Designing a minibinder against prefoldin subunit 4

A tyrosine is the most distinctive residue of this site on prefoldin subunit 4. It sits between two prolines on a short strand, offering both an aromatic ring and a hydroxyl.

Target sequence: MASVSVSRGNAGSDEKEDVNITFEDQQKINKFARQTNKIAEIEEEIKSKKKQLQNIQDASDELELADEDDPIPYPLIGEVFVYQTAEGALKLLEEMKTELEGDISQLDEETVSIKEVLGQLKVQLYAKFGNNINLEMDED

Starting binder, 67 residues: EREREERDERLAKIASALFVVEASKLGNESELEKLAREFFKFMREQGLEKFPEARELLRELFEKYLQ

This is the structural model for those sequences.
Amino acid sequence: MASVSVSRGNAGSDEKEDVNITFEDQQKINKFARQTNKIAEIEEEIKSKKKQLQNIQDASDELELADEDDPIPYPLIGEVFVYQTAEGALKLLEEMKTELEGDISQLDEETVSIKEVLGQLKVQLYAKFGNNINLEMDED
Amino acid sequence: EREREERDERLAKIASALFVVEASKLGNESELEKLAREFFKFMREQGLEKFPEARELLRELFEKYLQ
């Protein structure tokens, strides 16, 4: 999780031109923190979906090695398990793989958009606060 | 003996993946819990819970639905 901090020693309290930390400045700081957290959440979701995709691919590979006459168990609500043909199971796995690939692509596009916003906010905040603001990820 | 172990390992991977496929179609927590219970029961009855990928998935399902 990224963190943001601003030194209070550089802020005046009664500036009419908002030379110090204004409400708008606080909104930008908060947005930076929210968007940084959002991208971290998306990256974890991508990692999880990539793991699922690998598991789907591994299962498909194993299914191709199975005897074509072996029944393939498939869970259904209301029943313990039913059996699928190897071809039927492969089709189901391929459909899921395609869905996961689409999900990952959408999430990647969202991270690109968020990174553009973060870059703009970073420039604006550093331009105003210089050394008095820390936009570093996870200051130890 | 080894051939049976290898077949069971393949089945564990395949069944776990197909569980994920079926679970992805459900939007209802009650249906997901029921599916997870049936999957857990099936895997234990078939002796498939010992394989690594199945074990990880079954642990997650047990913690979420079967405690």

That tyrosine is target Y74. The binder's first helix lies against it and the target's helical residues E62, L63, L93 and M96. The second covers the target's strands and loop around P75, I77 and F81, and the third reaches target K51 and N55. All structures and binding outcomes here come from computation, not experiment. Mutations are always in the binder.

1. The binder is altered by A15→Q/F39→G. A15, in helix 1, only grazes target P73, while F39, in helix 2, rests on target F81. The predicted grip tightens, making this the running best. Q15 packs against target P73 and hydrogen-bonds to its backbone. G39 has no stable contact, but binder F19 now meets target P75 and F81, so the new bond, the repacking or both may help.

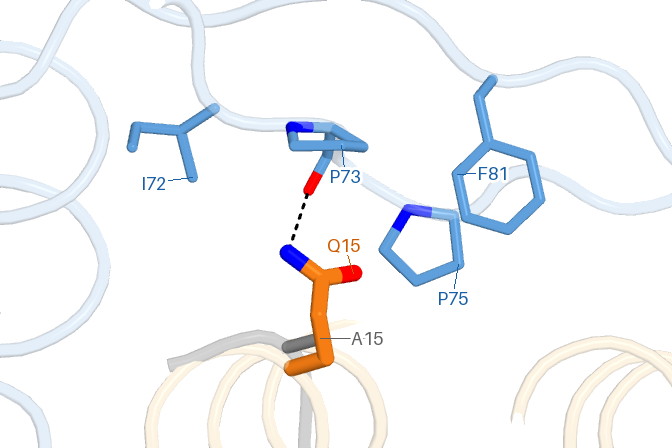
A15→Q near target I72, P73, P75 and F81, with the old side chain gray, the new one orange and target residues blue. Dashes in these pictures mark polar contacts in a single prediction; only those that persist from model to model count as bonds in the text.

2. K13→M/E22→D/K34→Y changes a salt bridge to target E62, a hydrogen bond to target Y74 and a contact with target I77, respectively. Modelled in complex, the variant seems a far weaker binder and is dropped. No reliable pose emerges, so the loss cannot be traced to one contact.

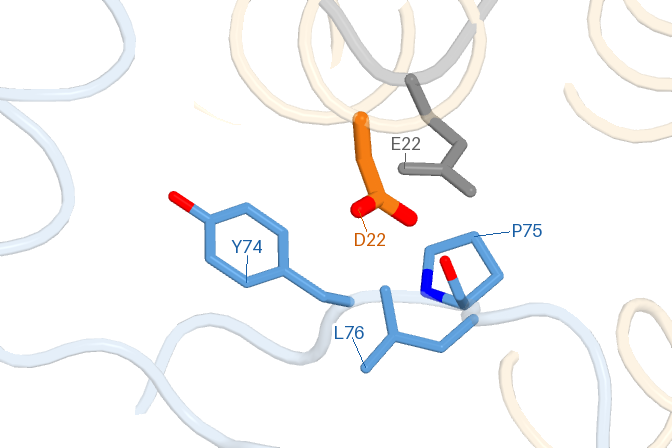
E22→D beside target Y74, P75 and L76.

3. Q15→G/K34→T replaces the amide bonded to target P73 and the lysine lying on target I77. Predicted affinity goes down, and the running best stands. Neither new residue holds a contact. Losing the backbone bond is a plausible cause, though glycine may also destabilize the helix and T34 could contribute.

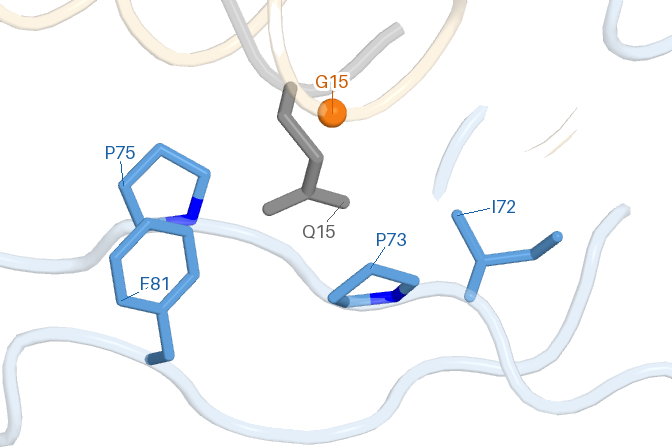
Q15→G beside target I72, P73, P75 and F81.

4. E9→R/K34→S involves a helix 1 glutamate with no stable target contact and, again, the lysine on target I77. Computed affinity rises, and both mutations are carried forward. R9 finds no partner, S34 just brushes target I77 and G78, and binder E56 loses its salt bridge to target K51. The contacts don't explain this gain.

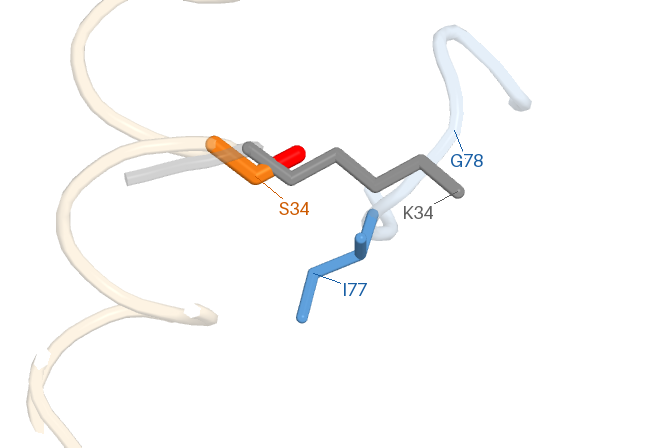
K34→S at target I77 and G78.

5. In V20→Q/E53→V, the original valine lightly touches target Q52 and M96, and the helix 3 glutamate has no lasting contact. The variant is predicted to be far inferior to the running best. The pose shifts, Q20 makes only glancing contacts, and binder K41 loses a salt bridge to target E79. A polar amide may be poorly suited beside the nonpolar target I56 and M96.

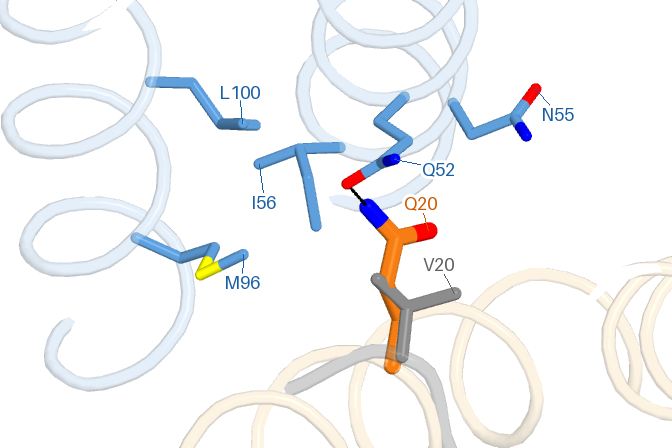
V20→Q among target Q52, N55, I56 and M96.

6. I14→W/E38→Q alters the isoleucine against target E62 and L63 and the helix 2 glutamate against target E79. The modelled grip loosens sharply, and neither mutation stays. There is no trustworthy pose to inspect. Tryptophan could be too bulky against the target helix, but its effect isn't isolated.

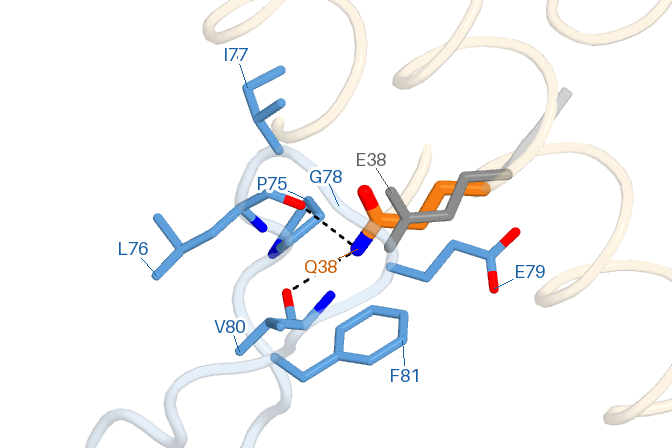
E38→Q facing the target stretch from P75 to F81.

7. A17→M/V21→I enlarges two helix 1 residues, the first touching target I56 and the second target Y74 and M96. The modelled variant appears to bind more weakly and is set aside. M17 reaches target D58, A59 and E62, while I21 meets target N55, I56 and M96. The extra bulk probably displaces the helix, since the pose shifts and backbone hydrogen bonds involving target P73 and Y74 disappear.

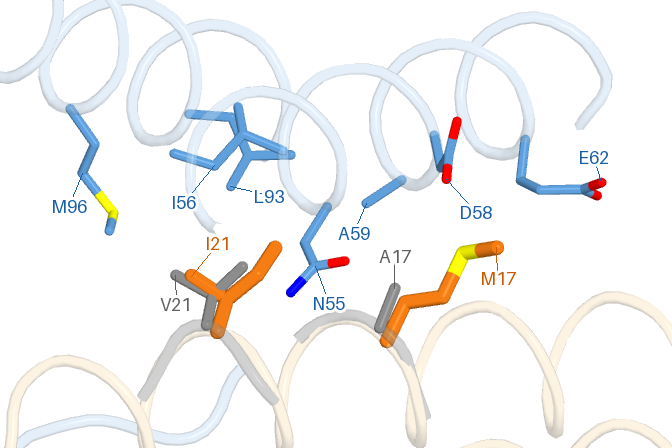
A17→M/V21→I near target N55, I56, E62 and M96, with the old binder laid onto the new pose.

8. Q15→L/E22→V removes the side chains that hydrogen-bond to target P73 and Y74. Predicted affinity goes down steeply, so the running best is unchanged. In a shifted pose, L15 skims target P73 and P75, V22 skims target V80, and binder V21 and K25 lose their hold on target Y74. Neither new side chain can hydrogen-bond, and either could be responsible.

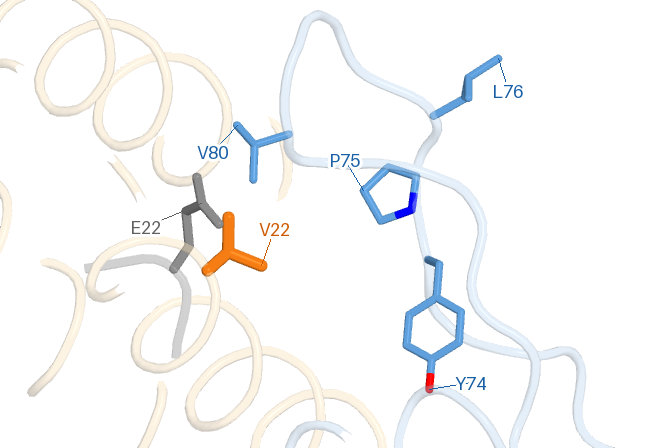
E22→V near target Y74, P75, L76 and V80.

9. E22→W/E31→M swaps the glutamate on target Y74 and L76 and the helix 2 glutamate on target I77. Computed affinity falls a long way, and the pair is discarded. W22 keeps both partners and a hydrogen bond, but M31 loses touch, and binder V21 and K25 again give up contacts with target Y74. The large ring may crowd its neighbors.

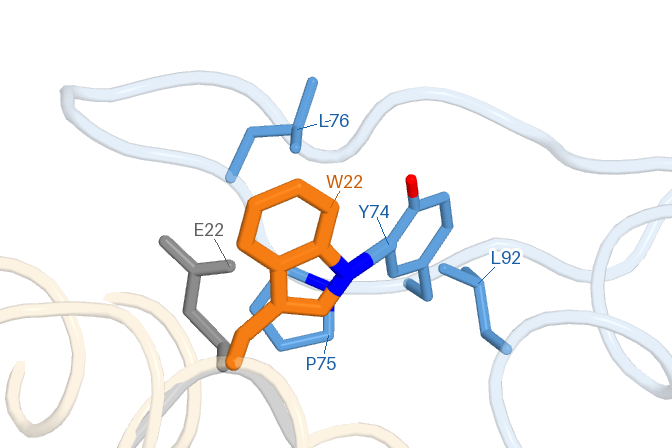
E22→W with target Y74, P75, L76 and L92.

10. Q15→M/A17→G/E22→A/L58→R changes residues contacting target P73, I56 and Y74, respectively, plus a helix 3 leucine with no stable target contact. Predicted binding is far inferior to the running best. M15 and A22 keep some packing but lose their hydrogen bonds, and G17 touches little. Glycine in one helix or a new charge in another might also disturb the fold, so blame can't be assigned.

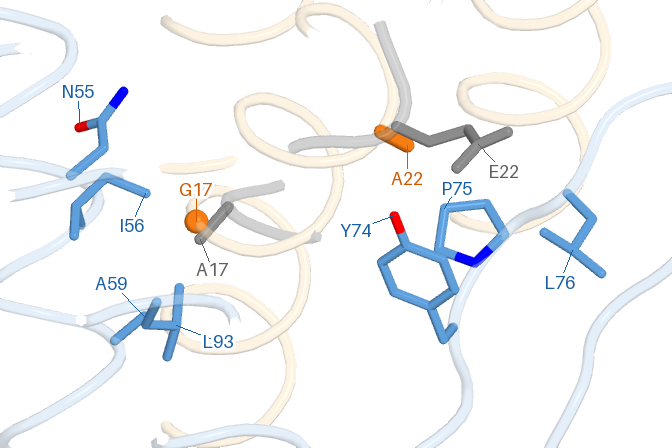
A17→G/E22→A near target I56, A59, Y74 and P75.

11. The binder is altered by S34→Q/E38→L/K41→R/E53→V. S34 brushes target I77 and G78, E38 and K41 both meet target E79, and E53 has no stable partner. The predicted grip tightens, and all four are kept. Q34 hydrogen-bonds to the backbone of target G78, L38 covers target P75, E79 and F81, and V53 grazes target N55. R41 keeps the salt bridge to target E79 and bonds to its backbone, while binder R37 adds another bridge. Leucine plausibly relieves repulsion between glutamates and suits the nonpolar rings, though the credit belongs to the set.

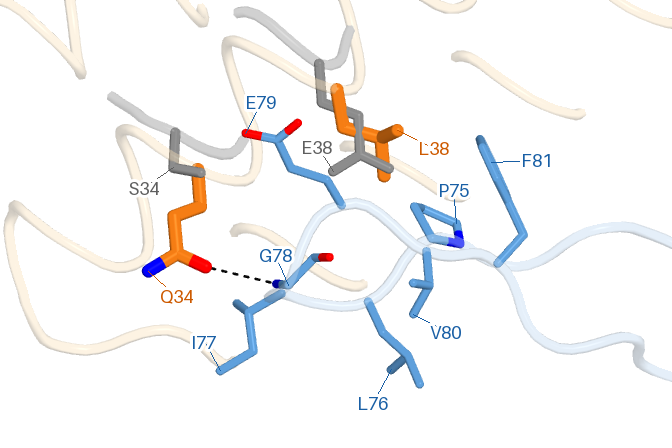
S34→Q/E38→L against target P75, G78, E79 and F81.

12. Q15→L/F42→W replaces the glutamine bonded to target P73 and the helix 2 phenylalanine on target F81. In the modelled complex this seems a weaker binder, and it is not retained. Both new residues pack against the same partners, but the backbone hydrogen bond is gone. That suggests packing alone can't replace the amide, although W42 may carry its own cost.

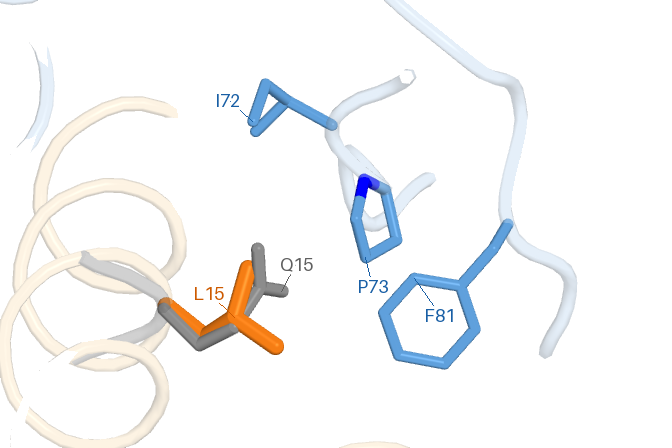
Q15→L beside target I72, P73 and F81.

13. K13→I/E22→A/E29→F changes the lysine bridging to target E62, the glutamate bonded to target Y74 and a helix 2 residue with no regular contact. Predicted affinity stays about the same, and the running best is kept. I13 lies against target D58, A59 and E62, A22 still touches target Y74, and F29 finds nothing. Either new packing offsets the lost polar bonds, or they are worth little.

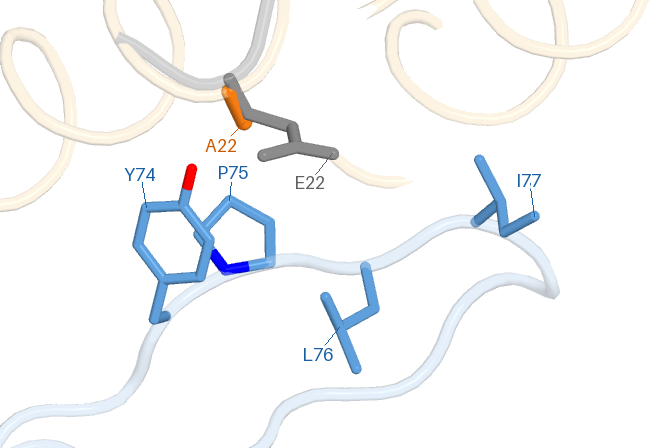
E22→A beside target Y74, P75, L76 and I77.

14. In E1→S/E22→A/L26→V, the terminal E1 has no stable contact, E22 hydrogen-bonds to target Y74, and the loop residue L26 leans on target I77. Computed affinity rises, making this the running best. S1 stays free, A22 packs against the tyrosine, and V26 scarcely reaches target I77. No added contact explains the gain. Alanine may help by favoring the helix and avoiding a partly buried charge, but it isn't tested alone.

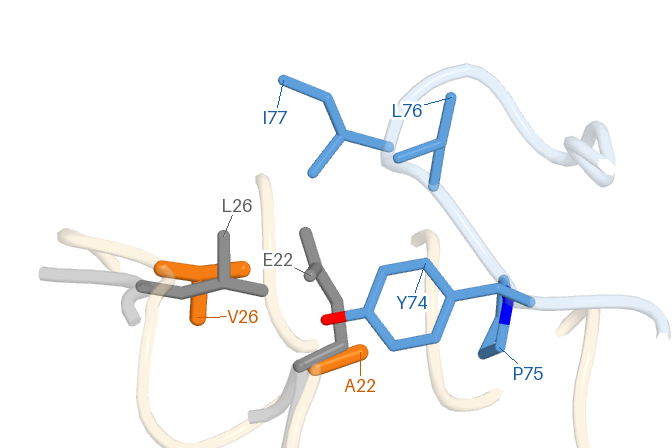
E22→A/L26→V along target Y74, P75, L76 and I77.

15. R10→M/K25→Y replaces two basic residues of helix 1, one against target E62 and the other just touching target Y74 and L92. The variant is expected to be far inferior to the running best. It has no dependable pose, so lost positive charge near an acidic target and tyrosine's bulk are only guesses at the cause.

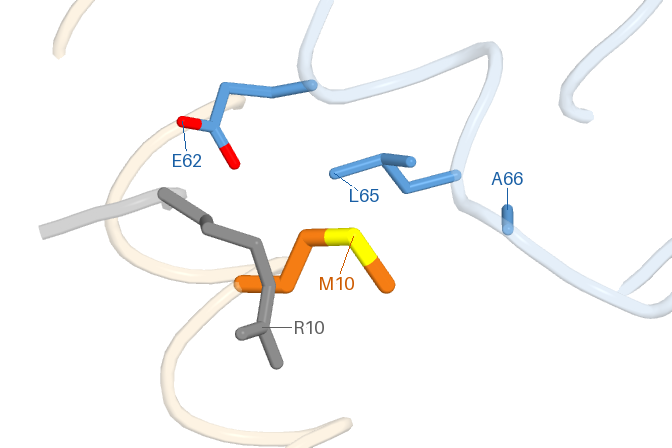
R10→M near target E62, L65 and A66.

16. R10→Q/L38→I alters the arginine on target E62 and the leucine spanning target P75, E79 and F81. The modelled grip loosens, and both mutations are dropped. Q10 retains its partner, but I38 misses target P75, and binder F19 loses target F81. Isoleucine's earlier branching may fit this patch less well, and losing arginine's charge may also matter.

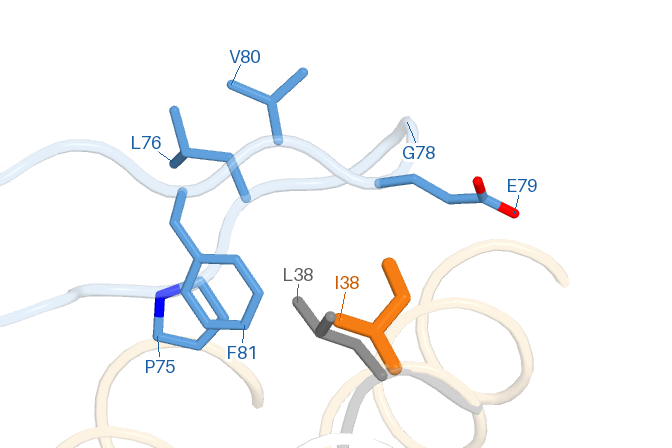
L38→I facing target P75, E79 and F81.

17. S16→V/A17→G/V20→I reshapes the middle of helix 1, where S16 has no stable contact, A17 sits on target I56 and V20 grazes target Q52 and M96. Modelled binding seems about the same, so the running best stands. V16 meets target N55, I20 packs against target Q52, N55 and I56, and G17 makes only faint contacts. Gains and losses may cancel.

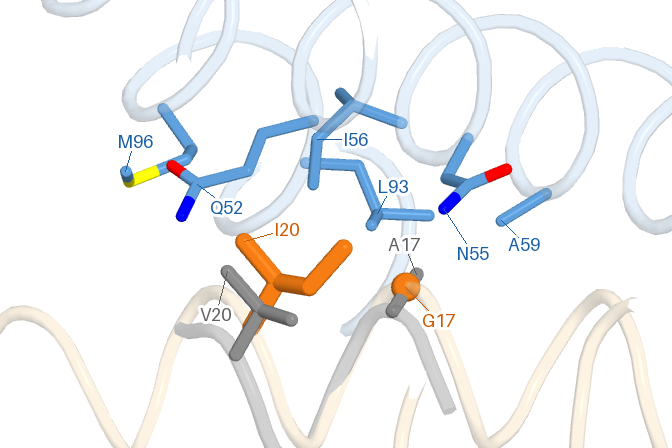
A17→G/V20→I among target Q52, N55, I56 and M96.

18. I14→E/V20→Y/R37→N/E56→S changes the packing against target E62 and L63, light contact with target Q52 and M96, and salt bridges to target E79 and K51. Predicted affinity goes down heavily, and nothing is kept. No convincing pose forms. Placing a glutamate beside target E62 while removing two salt bridges is probably unfavorable.

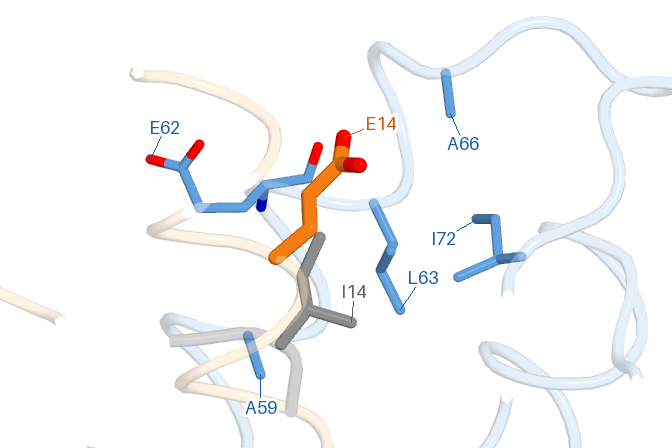
I14→E near target A59, E62, L63 and A66.

19. R10→L/Q15→L/A17→F/E31→M replaces residues contacting target E62, P73, I56 and I77, respectively. Computed affinity falls drastically, leaving the running best in place. Without a credible pose the cause is uncertain, but crowding at binder position 17 and loss of the Q15 bond would fit earlier variants.

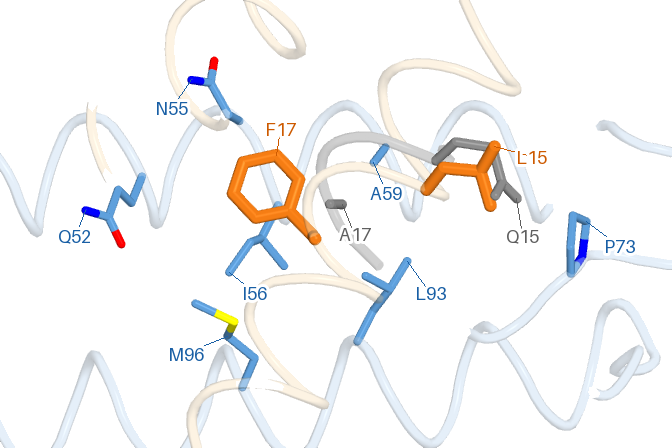
Q15→L/A17→F near target I56, A59, P73 and L93.

The overall best is variant 14, which has a confidently modelled interface and is predicted to bind far better than the start. It carries E1→S/E9→R/A15→Q/E22→A/L26→V/K34→Q/E38→L/F39→G/K41→R/E53→V.

Final sequence: SREREERDRRLAKIQSALFVVAASKVGNESELEQLARLGFRFMREQGLEKFPVARELLRELFEKYLQ

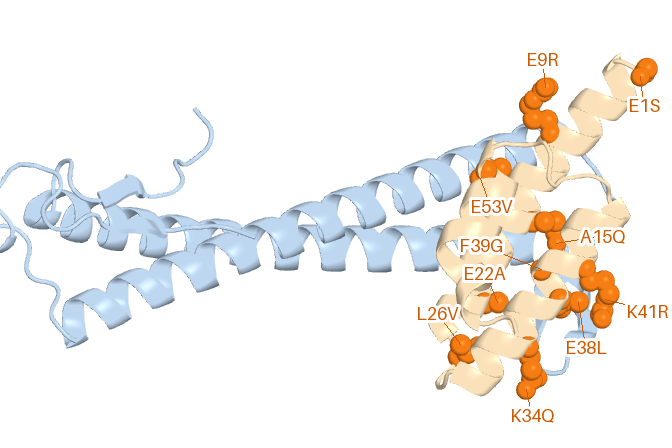
The final complex, with the target pale blue, the binder pale orange and side chains that differ from the start as orange spheres.

So what does this target want? Every variant combines mutations, so preferences at single positions are inferences. On binder helix 1, the predictions favor a compact nonpolar face: I14 against target L63, a small residue at 17 against target I56, and L18, V21 and A22 around target Y74. They also favor glutamine at 15 to bond with the backbone of target P73, and arginine at 10 near target E62.

On helix 2, they favor leucine at 38, which joins binder F19, L35 and F42 over target P75 and F81. Around that patch, binder Q34 offers an amide to the backbone of target G78, and binder R37 and R41 pair with target E79.

The predictions argue against bulk at binder position 17, a large or acidic residue at 14, and large polar residues at 20. Not every polar bond needs preserving, since binder K13 and E22 can be replaced without a net predicted loss. The replacement seems to matter, though: at 22, alanine can work, while the variants carrying aspartate, valine or tryptophan are all predicted to bind far more weakly.